Mutating a nanobody against a phage head-tail connector protein

A tryptophan stands out among the helices of the site considered here, on the phage gp6-like head-tail connector protein from Eubacteriales. All structures and outcomes below are computed, so real binding may differ.

Target: MRTIKELEDLLDWTNNEEYQDLMRRKRIYLSAPDIDTYTELQALALAIYSDAKFAFSCNDITLEELHSVQEHILSGLWRYHE

Starting nanobody: EVQLVESGGGLVQPGGSLRLSCTTSTSIFSLMVLGWYRQAPGKQRELVASITSDGRTRYADSMKGRFTISRDNARNTVFLEMNNLTTEDTAVYYCNADRIDRENEIEEYWGQGTQVTVSS

Structure prediction before any mutation:
Amino acid sequence: MRTIKELEDLLDWTNNEEYQDLMRRKRIYLSAPDIDTYTELQALALAIYSDAKFAFSCNDITLEELHSVQEHILSGLWRYHE
Amino acid sequence: EVQLVESGGGLVQPGGSLRLSCTTSTSIFSLMVLGWYRQAPGKQRELVASITSDGRTRYADSMKGRFTISRDNARNTVFLEMNNLTTEDTAVYYCNADRIDRENEIEEYWGQGTQVTVSS
């Protein structure tokens, strides 16, 4: 199974504006959580997940790798509700 | 419970057009990523198009330029406009919706499918 870094490279996410926006905004969110930012991050996370789901449908990544990416995308969003 | 209902499928000539619709009554429609998938006999289900909650669209490469996805949040409806259809577009078309649930997991919903047949 490839690492998250390897999957980012495979999916060309270093050049994906939506993915970079998600990661940047998630870092800010974790330092100062609020419900409006959480809602916006959900929309971005779903968009990025749909790209990974597309790659899985094309057999470019495995189901295990899709789940790994899903966990990576959603990590940190739990903190507001904890 | 989220239920997705497709309509607009049918028989059409090559070169023709169809507009598929998918409706739901859920109050959370505006928060979902919506999509259209298709499955031809003997093939895997494949993504056709998707649209995010704020209206950003993606298309499978083979559908670019011929198909258009759109959404009407006021009517809880997602559309697929299909133009210049060929026999290779014959498939069952499925509406799909994704959301993040209260457990921060992806929750996925599917319609029953609508048949599109392109035949002369």

Numbering is sequential along each chain. Mutations are always in the binder and are made on the running best, initially the starting nanobody.

1. Problem: V33 in CDR1 rests against target L46, and I106 in CDR3 against target Y49 and Q70. What does V33->I + I106->R do? Solution: Predicted binding is much weaker, and no reliable pose emerges. A charge may suit the surface around target Y49 poorly, though either mutation could be responsible.

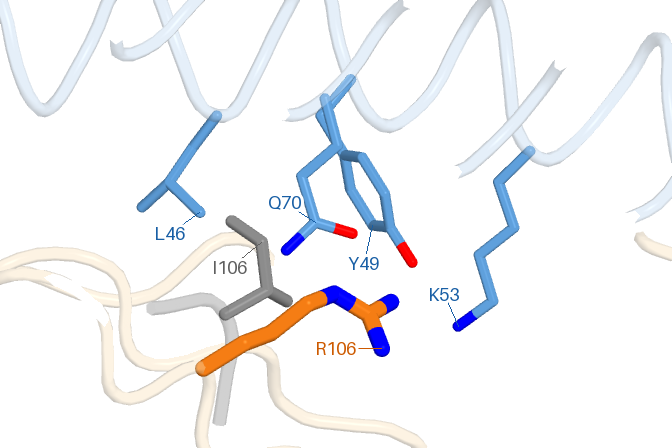
I106->R overlaid on the earlier pose near target Y49 and Q70, with the old side chain gray, the new orange and target residues blue. In every panel, a dashed line is a polar contact in that particular model; the text follows the consensus of the predictions, so the two can differ.

2. Problem: N104 in CDR3 lies against target W78, and V33 against target L46. How does V33->I + N104->R fare? Solution: The calculation disfavors it and cannot place the binder confidently. Both candidates so far share I33, so crowding there is possible but unproven.

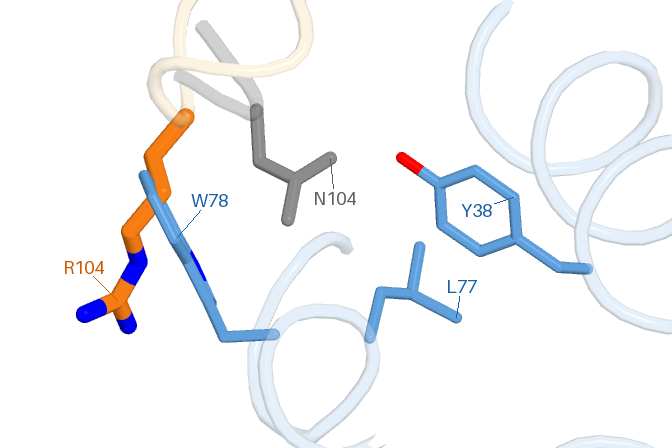
N104->R overlaid on the earlier pose near target Y38, L77 and W78.

3. Problem: N96 in CDR3 grazes target K53, while V33 meets target L46. What follows from V33->N + N96->L? Solution: It is predicted to bind worse, with an uncertain pose. Polar asparagine may be a poor partner for the target's leucine.

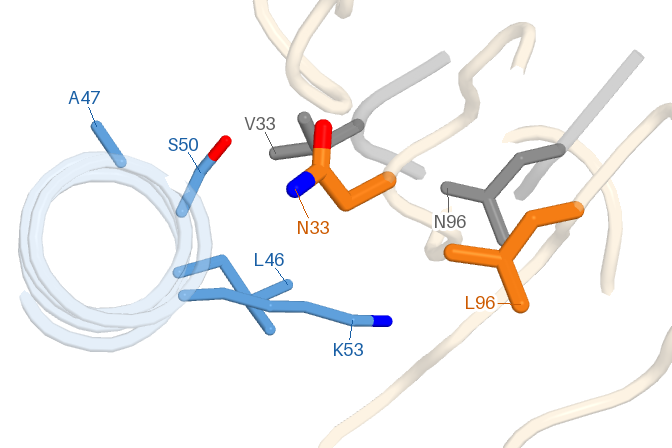
V33->N + N96->L with target L46, S50 and K53.

4. Problem: In CDR3, D98 forms a salt bridge with target K53, and E105 brushes target Q70 and L74. What about D98->L + E105->R? Solution: Predicted binding is stronger, making this the running best. L98 lightly touches target L46, S50 and K53, while R105 has no lasting contact. Binder N104 gains a hydrogen bond to target Q42, and binder I106 reaches target L46. Shedding two acids may help the loop settle on this largely uncharged patch.

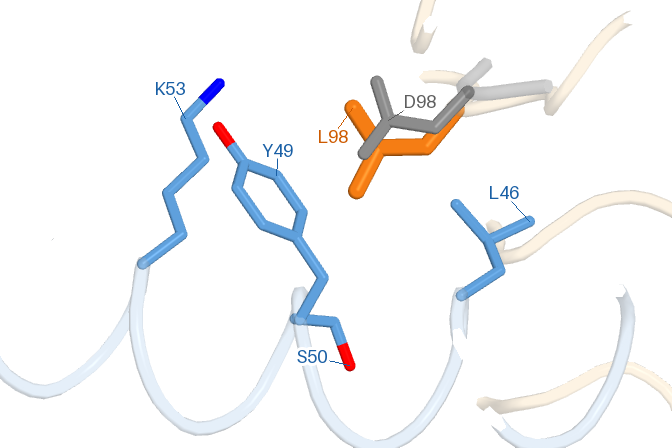
D98->L with target L46, Y49, S50 and K53.

5. Problem: R58 in CDR2 makes a salt bridge with target D51, and R102 in CDR3 skims target Y38, Q42 and H81. How does R58->F + R102->V do? Solution: It is strongly disfavored by the calculation and has no dependable pose. Depriving target D51 of its positive partner is a plausible cause.

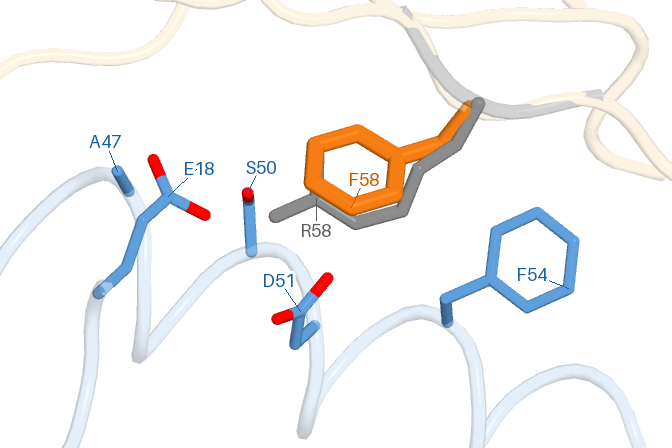
R58->F overlaid on the earlier pose near target D51 and F54.

6. Problem: In CDR2, R56 and R58 form salt bridges with target E18 and D51, respectively. What does R56->I + R58->K bring? Solution: It is predicted to bind better and becomes the running best. I56 lies against target E18, while K58 keeps the bridge and also meets target F54. Binder V33 and L47 gain contact with target S50 and S57, respectively. The slimmer side chains may allow a closer fit.

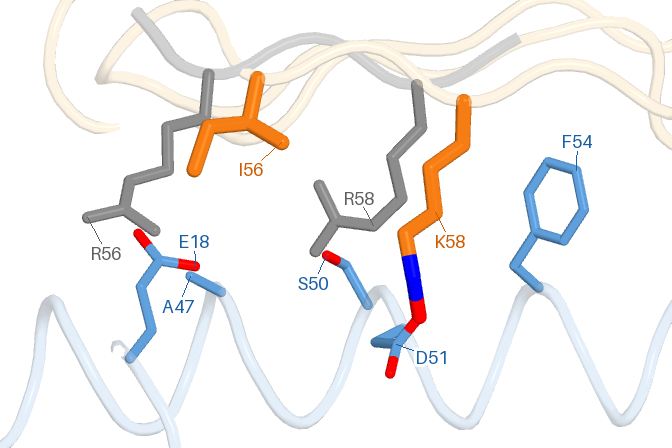
R56->I + R58->K with target E18, D51 and F54.

7. Problem: K58 engages target D51 and F54, and its neighbor Y59 just reaches that phenylalanine. What happens with K58->I + Y59->D? Solution: Predicted binding is far weaker, and the pose is unresolved. Position 58 again loses its charge, and the added acid may repel target D51.

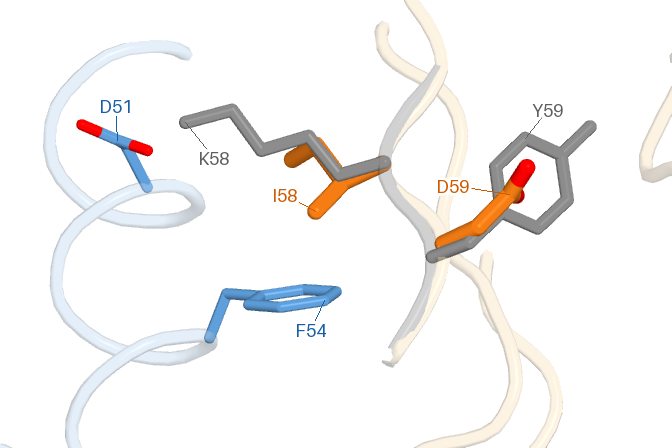
K58->I + Y59->D overlaid on the earlier pose near target D51 and F54.

8. Problem: R99 in CDR3 has only glancing contact with target L46. Does R99->S matter? Solution: The calculation favors it, and it joins the running best. S99 touches that leucine just as lightly, while binder L47 and N104 stop packing against target S57 and Y38, respectively. The contacts do not explain the gain.

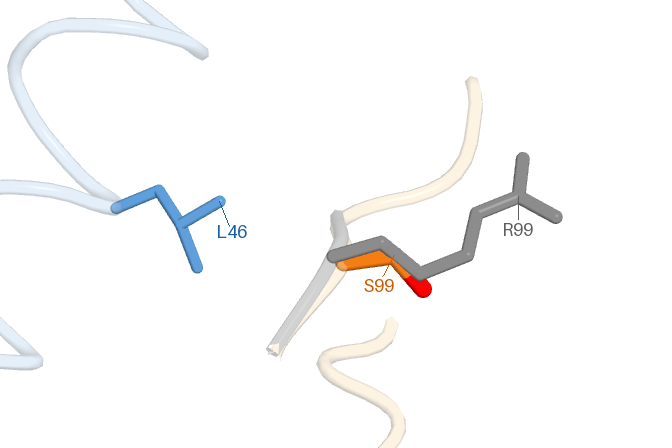
R99->S beside target L46.

9. Problem: L31 in CDR1 grazes target L46, and I100 in CDR3 nestles against target Q42 and L46. What comes of L31->R + I100->Y? Solution: It is predicted to bind worse. R31 stays peripheral, while Y100 reaches target L74 and hydrogen-bonds to the backbone of target Q42. However, binder D101 and R102 lose their backbone hydrogen bonds to target Q42 and Y38, suggesting that the ring displaces the loop.

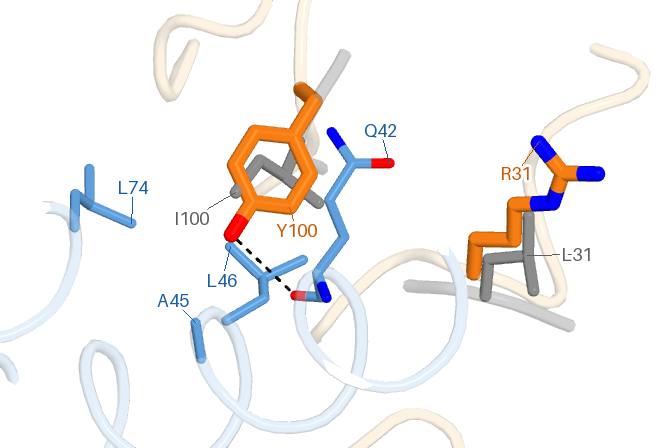
L31->R + I100->Y with target Q42, L46 and L74.

10. Problem: R102 hydrogen-bonds to target Y38 through its backbone. What does R102->I change? Solution: Predicted binding is about the same, so the running best stays. I102 keeps the bond and adds packing against that tyrosine. A backbone bond probably asks little of the side chain.

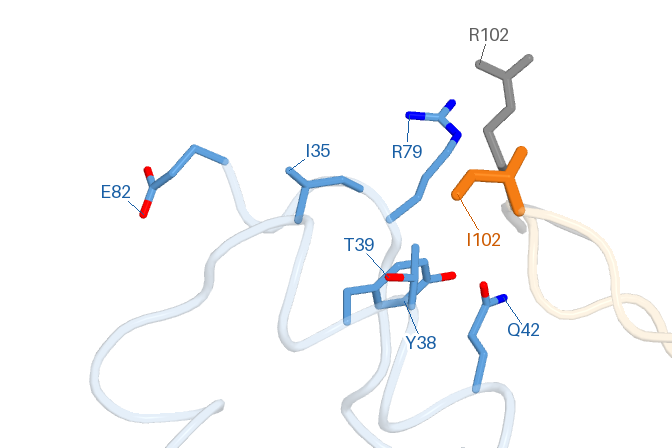
R102->I with target Y38, T39 and Q42.

11. Problem: I56 touches target E18, and I100 sits on target Q42 and L46. How does I56->R + I100->Y compare? Solution: The calculation disfavors it. R56 forms a salt bridge with target E18, and Y100 hydrogen-bonds to the backbone of target Q42 and L46. Yet the backbone bonds from binder D101 and R102 vanish again, casting suspicion on the tyrosine.

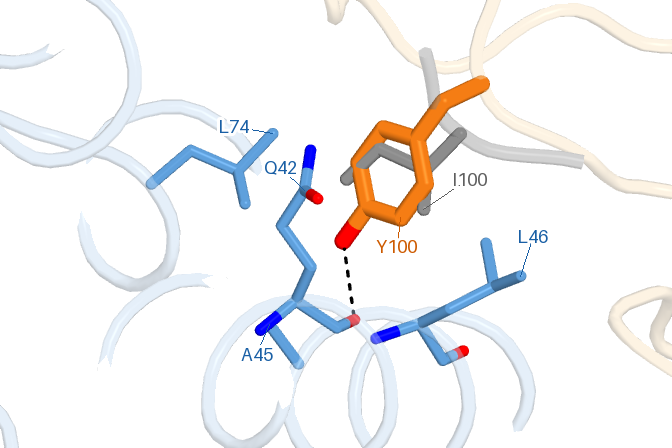
I100->Y with target Q42, A45, L46 and L74.

12. Problem: The backbones of D101 and R102 hydrogen-bond to target Q42 and Y38, respectively. What does D101->G + R102->Y do? Solution: Predicted binding is weaker. G101 keeps its bond, but Y102 finds no steady partner, and binder T52, I56 and I106 each lose a contact. Glycine's flexibility or tyrosine's bulk may shift the binder.

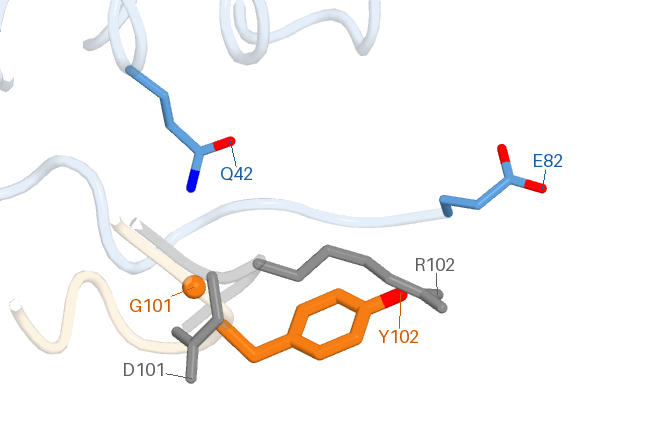
D101->G + R102->Y with target Q42 and E82.

13. Problem: E103 in CDR3 brushes target W78, while I100 meets target Q42 and L46. What about I100->Y + E103->G? Solution: It is predicted to bind much worse. Y100 spreads onto target L74 and W78, G103 loses touch, and the same two backbone bonds disappear. Glycine may further loosen a loop already displaced by tyrosine.

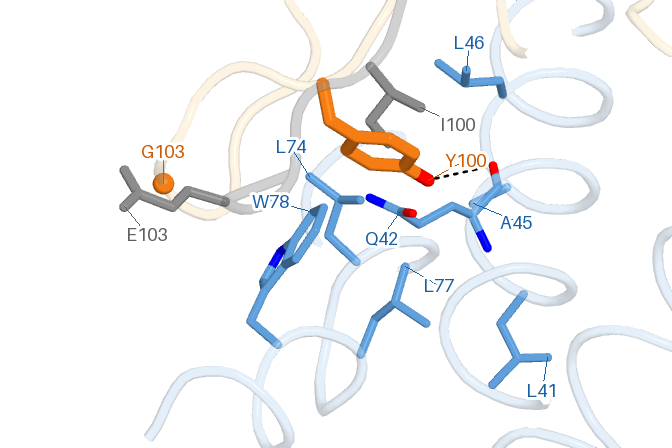
I100->Y + E103->G with target Q42, L46, L74 and W78.

14. Problem: L31 skims target L46, and the R102 backbone bonds to target Y38. How does L31->R + R102->G fare? Solution: The calculation shows no clear preference, leaving the running best in place. Both contacts persist, even without a side chain at 102. R31 seems tolerated, which further implicates Y100 in candidate 9.

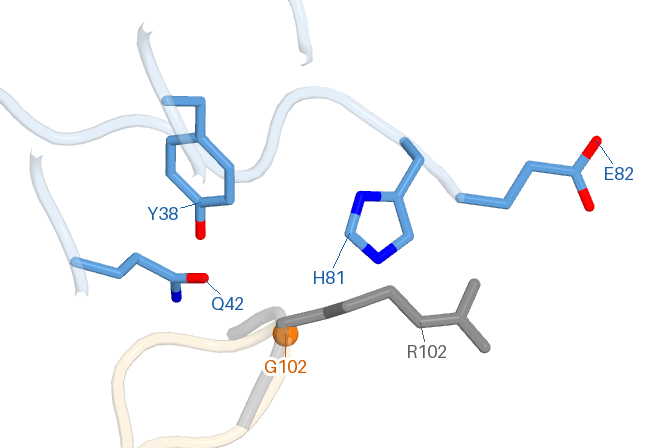
R102->G with target Y38, Q42 and H81.

15. Problem: I56 rests against target E18. What does I56->R do alone? Solution: Predicted binding is essentially unchanged, and I56 stays. R56 forms salt bridges with target E18 and D51, perhaps offset by the cost of shedding water. This points to K58 as the likelier contributor in candidate 6, and to Y100 in candidate 11.

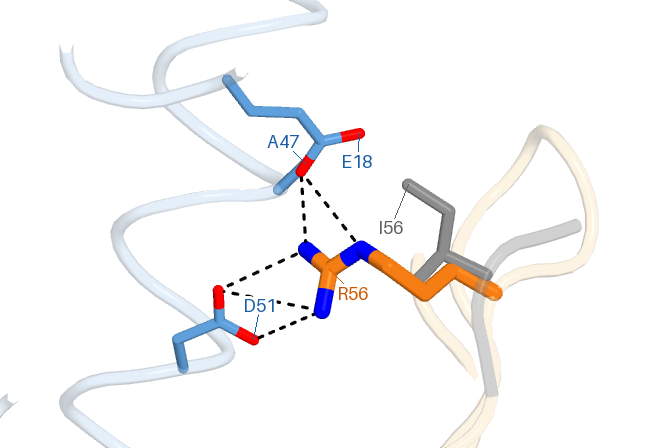
I56->R with target E18, A47 and D51.

16. Problem: N104 hydrogen-bonds to target Y38 and Q42 and lies against target L74 and W78, while I106 covers target L46, Y49 and Q70. What follows from N104->S + I106->L? Solution: The calculation strongly disfavors it. S104 gains bonds to the backbone of target L77 and W78 but gives up target Q42 and L74, and L106 loses target L46. Exact length and branching seem to matter, although the two effects cannot be separated.

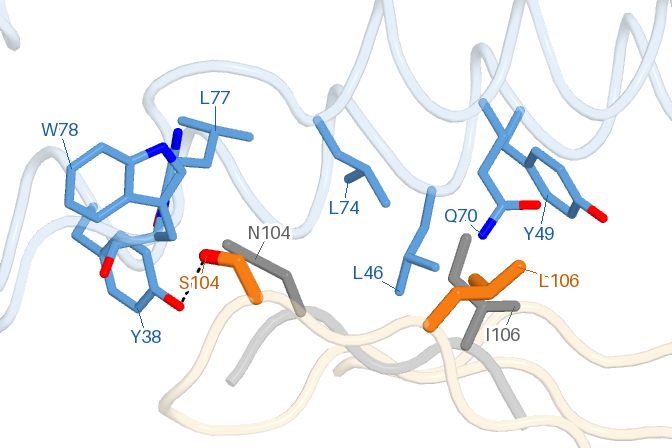
N104->S + I106->L with target Y38, L46, Y49 and W78.

17. Problem: T52 in CDR2 sits against target A47, and K58 engages target D51 and F54. What does T52->F + K58->R do? Solution: Predicted binding is far weaker. F52 extends to target S50 and R58 preserves the lysine's contacts, but binder I56 and I106 lose target E18 and L46, respectively. The added bulk may tilt the binder away.

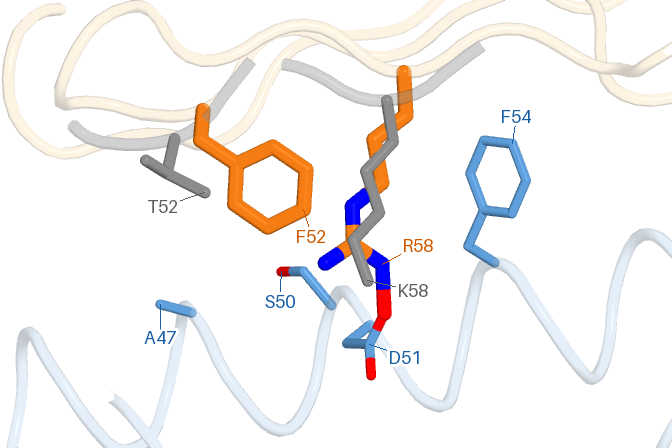
T52->F + K58->R with target A47, S50, D51 and F54.

The overall best is candidate 8, carrying R56->I + R58->K + D98->L + R99->S + E105->R. It is predicted to bind much better than the starting nanobody, with a moderately confident interface.

Final nanobody: EVQLVESGGGLVQPGGSLRLSCTTSTSIFSLMVLGWYRQAPGKQRELVASITSDGITKYADSMKGRFTISRDNARNTVFLEMNNLTTEDTAVYYCNALSIDRENRIEEYWGQGTQVTVSS

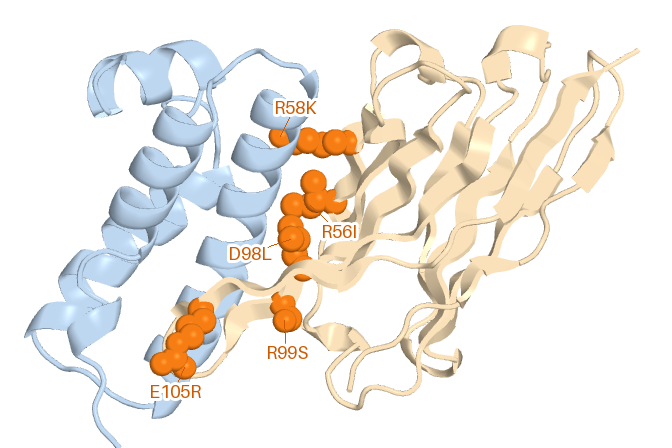
The final complex, with the target pale blue, the binder pale orange and side chains that differ from the start as orange spheres.

The predictions favor aliphatic side chains over target L46 and Y49, supplied by binder V33, L98, I100 and I106. They favor a CDR3 shape that lets the backbones at 101 and 102 bond to target Q42 and Y38, with asparagine at 104 reaching both while resting on target W78. Target D51 appears to want a positive partner at 58, probably lysine. In the framework, binder L47 covers target F54 and binder Y37 hydrogen-bonds to target K53 and S57, while E108 in CDR3 supplies the salt bridge to that lysine.

Binder positions 31, 56 and 102 tolerate the variety seen in the neutral candidates, and serine is favored over arginine at 99. The calculations argue against tyrosine at 100, losing the charge at 58, added bulk at 52 and substitutions at 33, 104 or 106, though all these warnings come from paired mutations. New contacts are not favored when they cost the loop its backbone hydrogen bonds.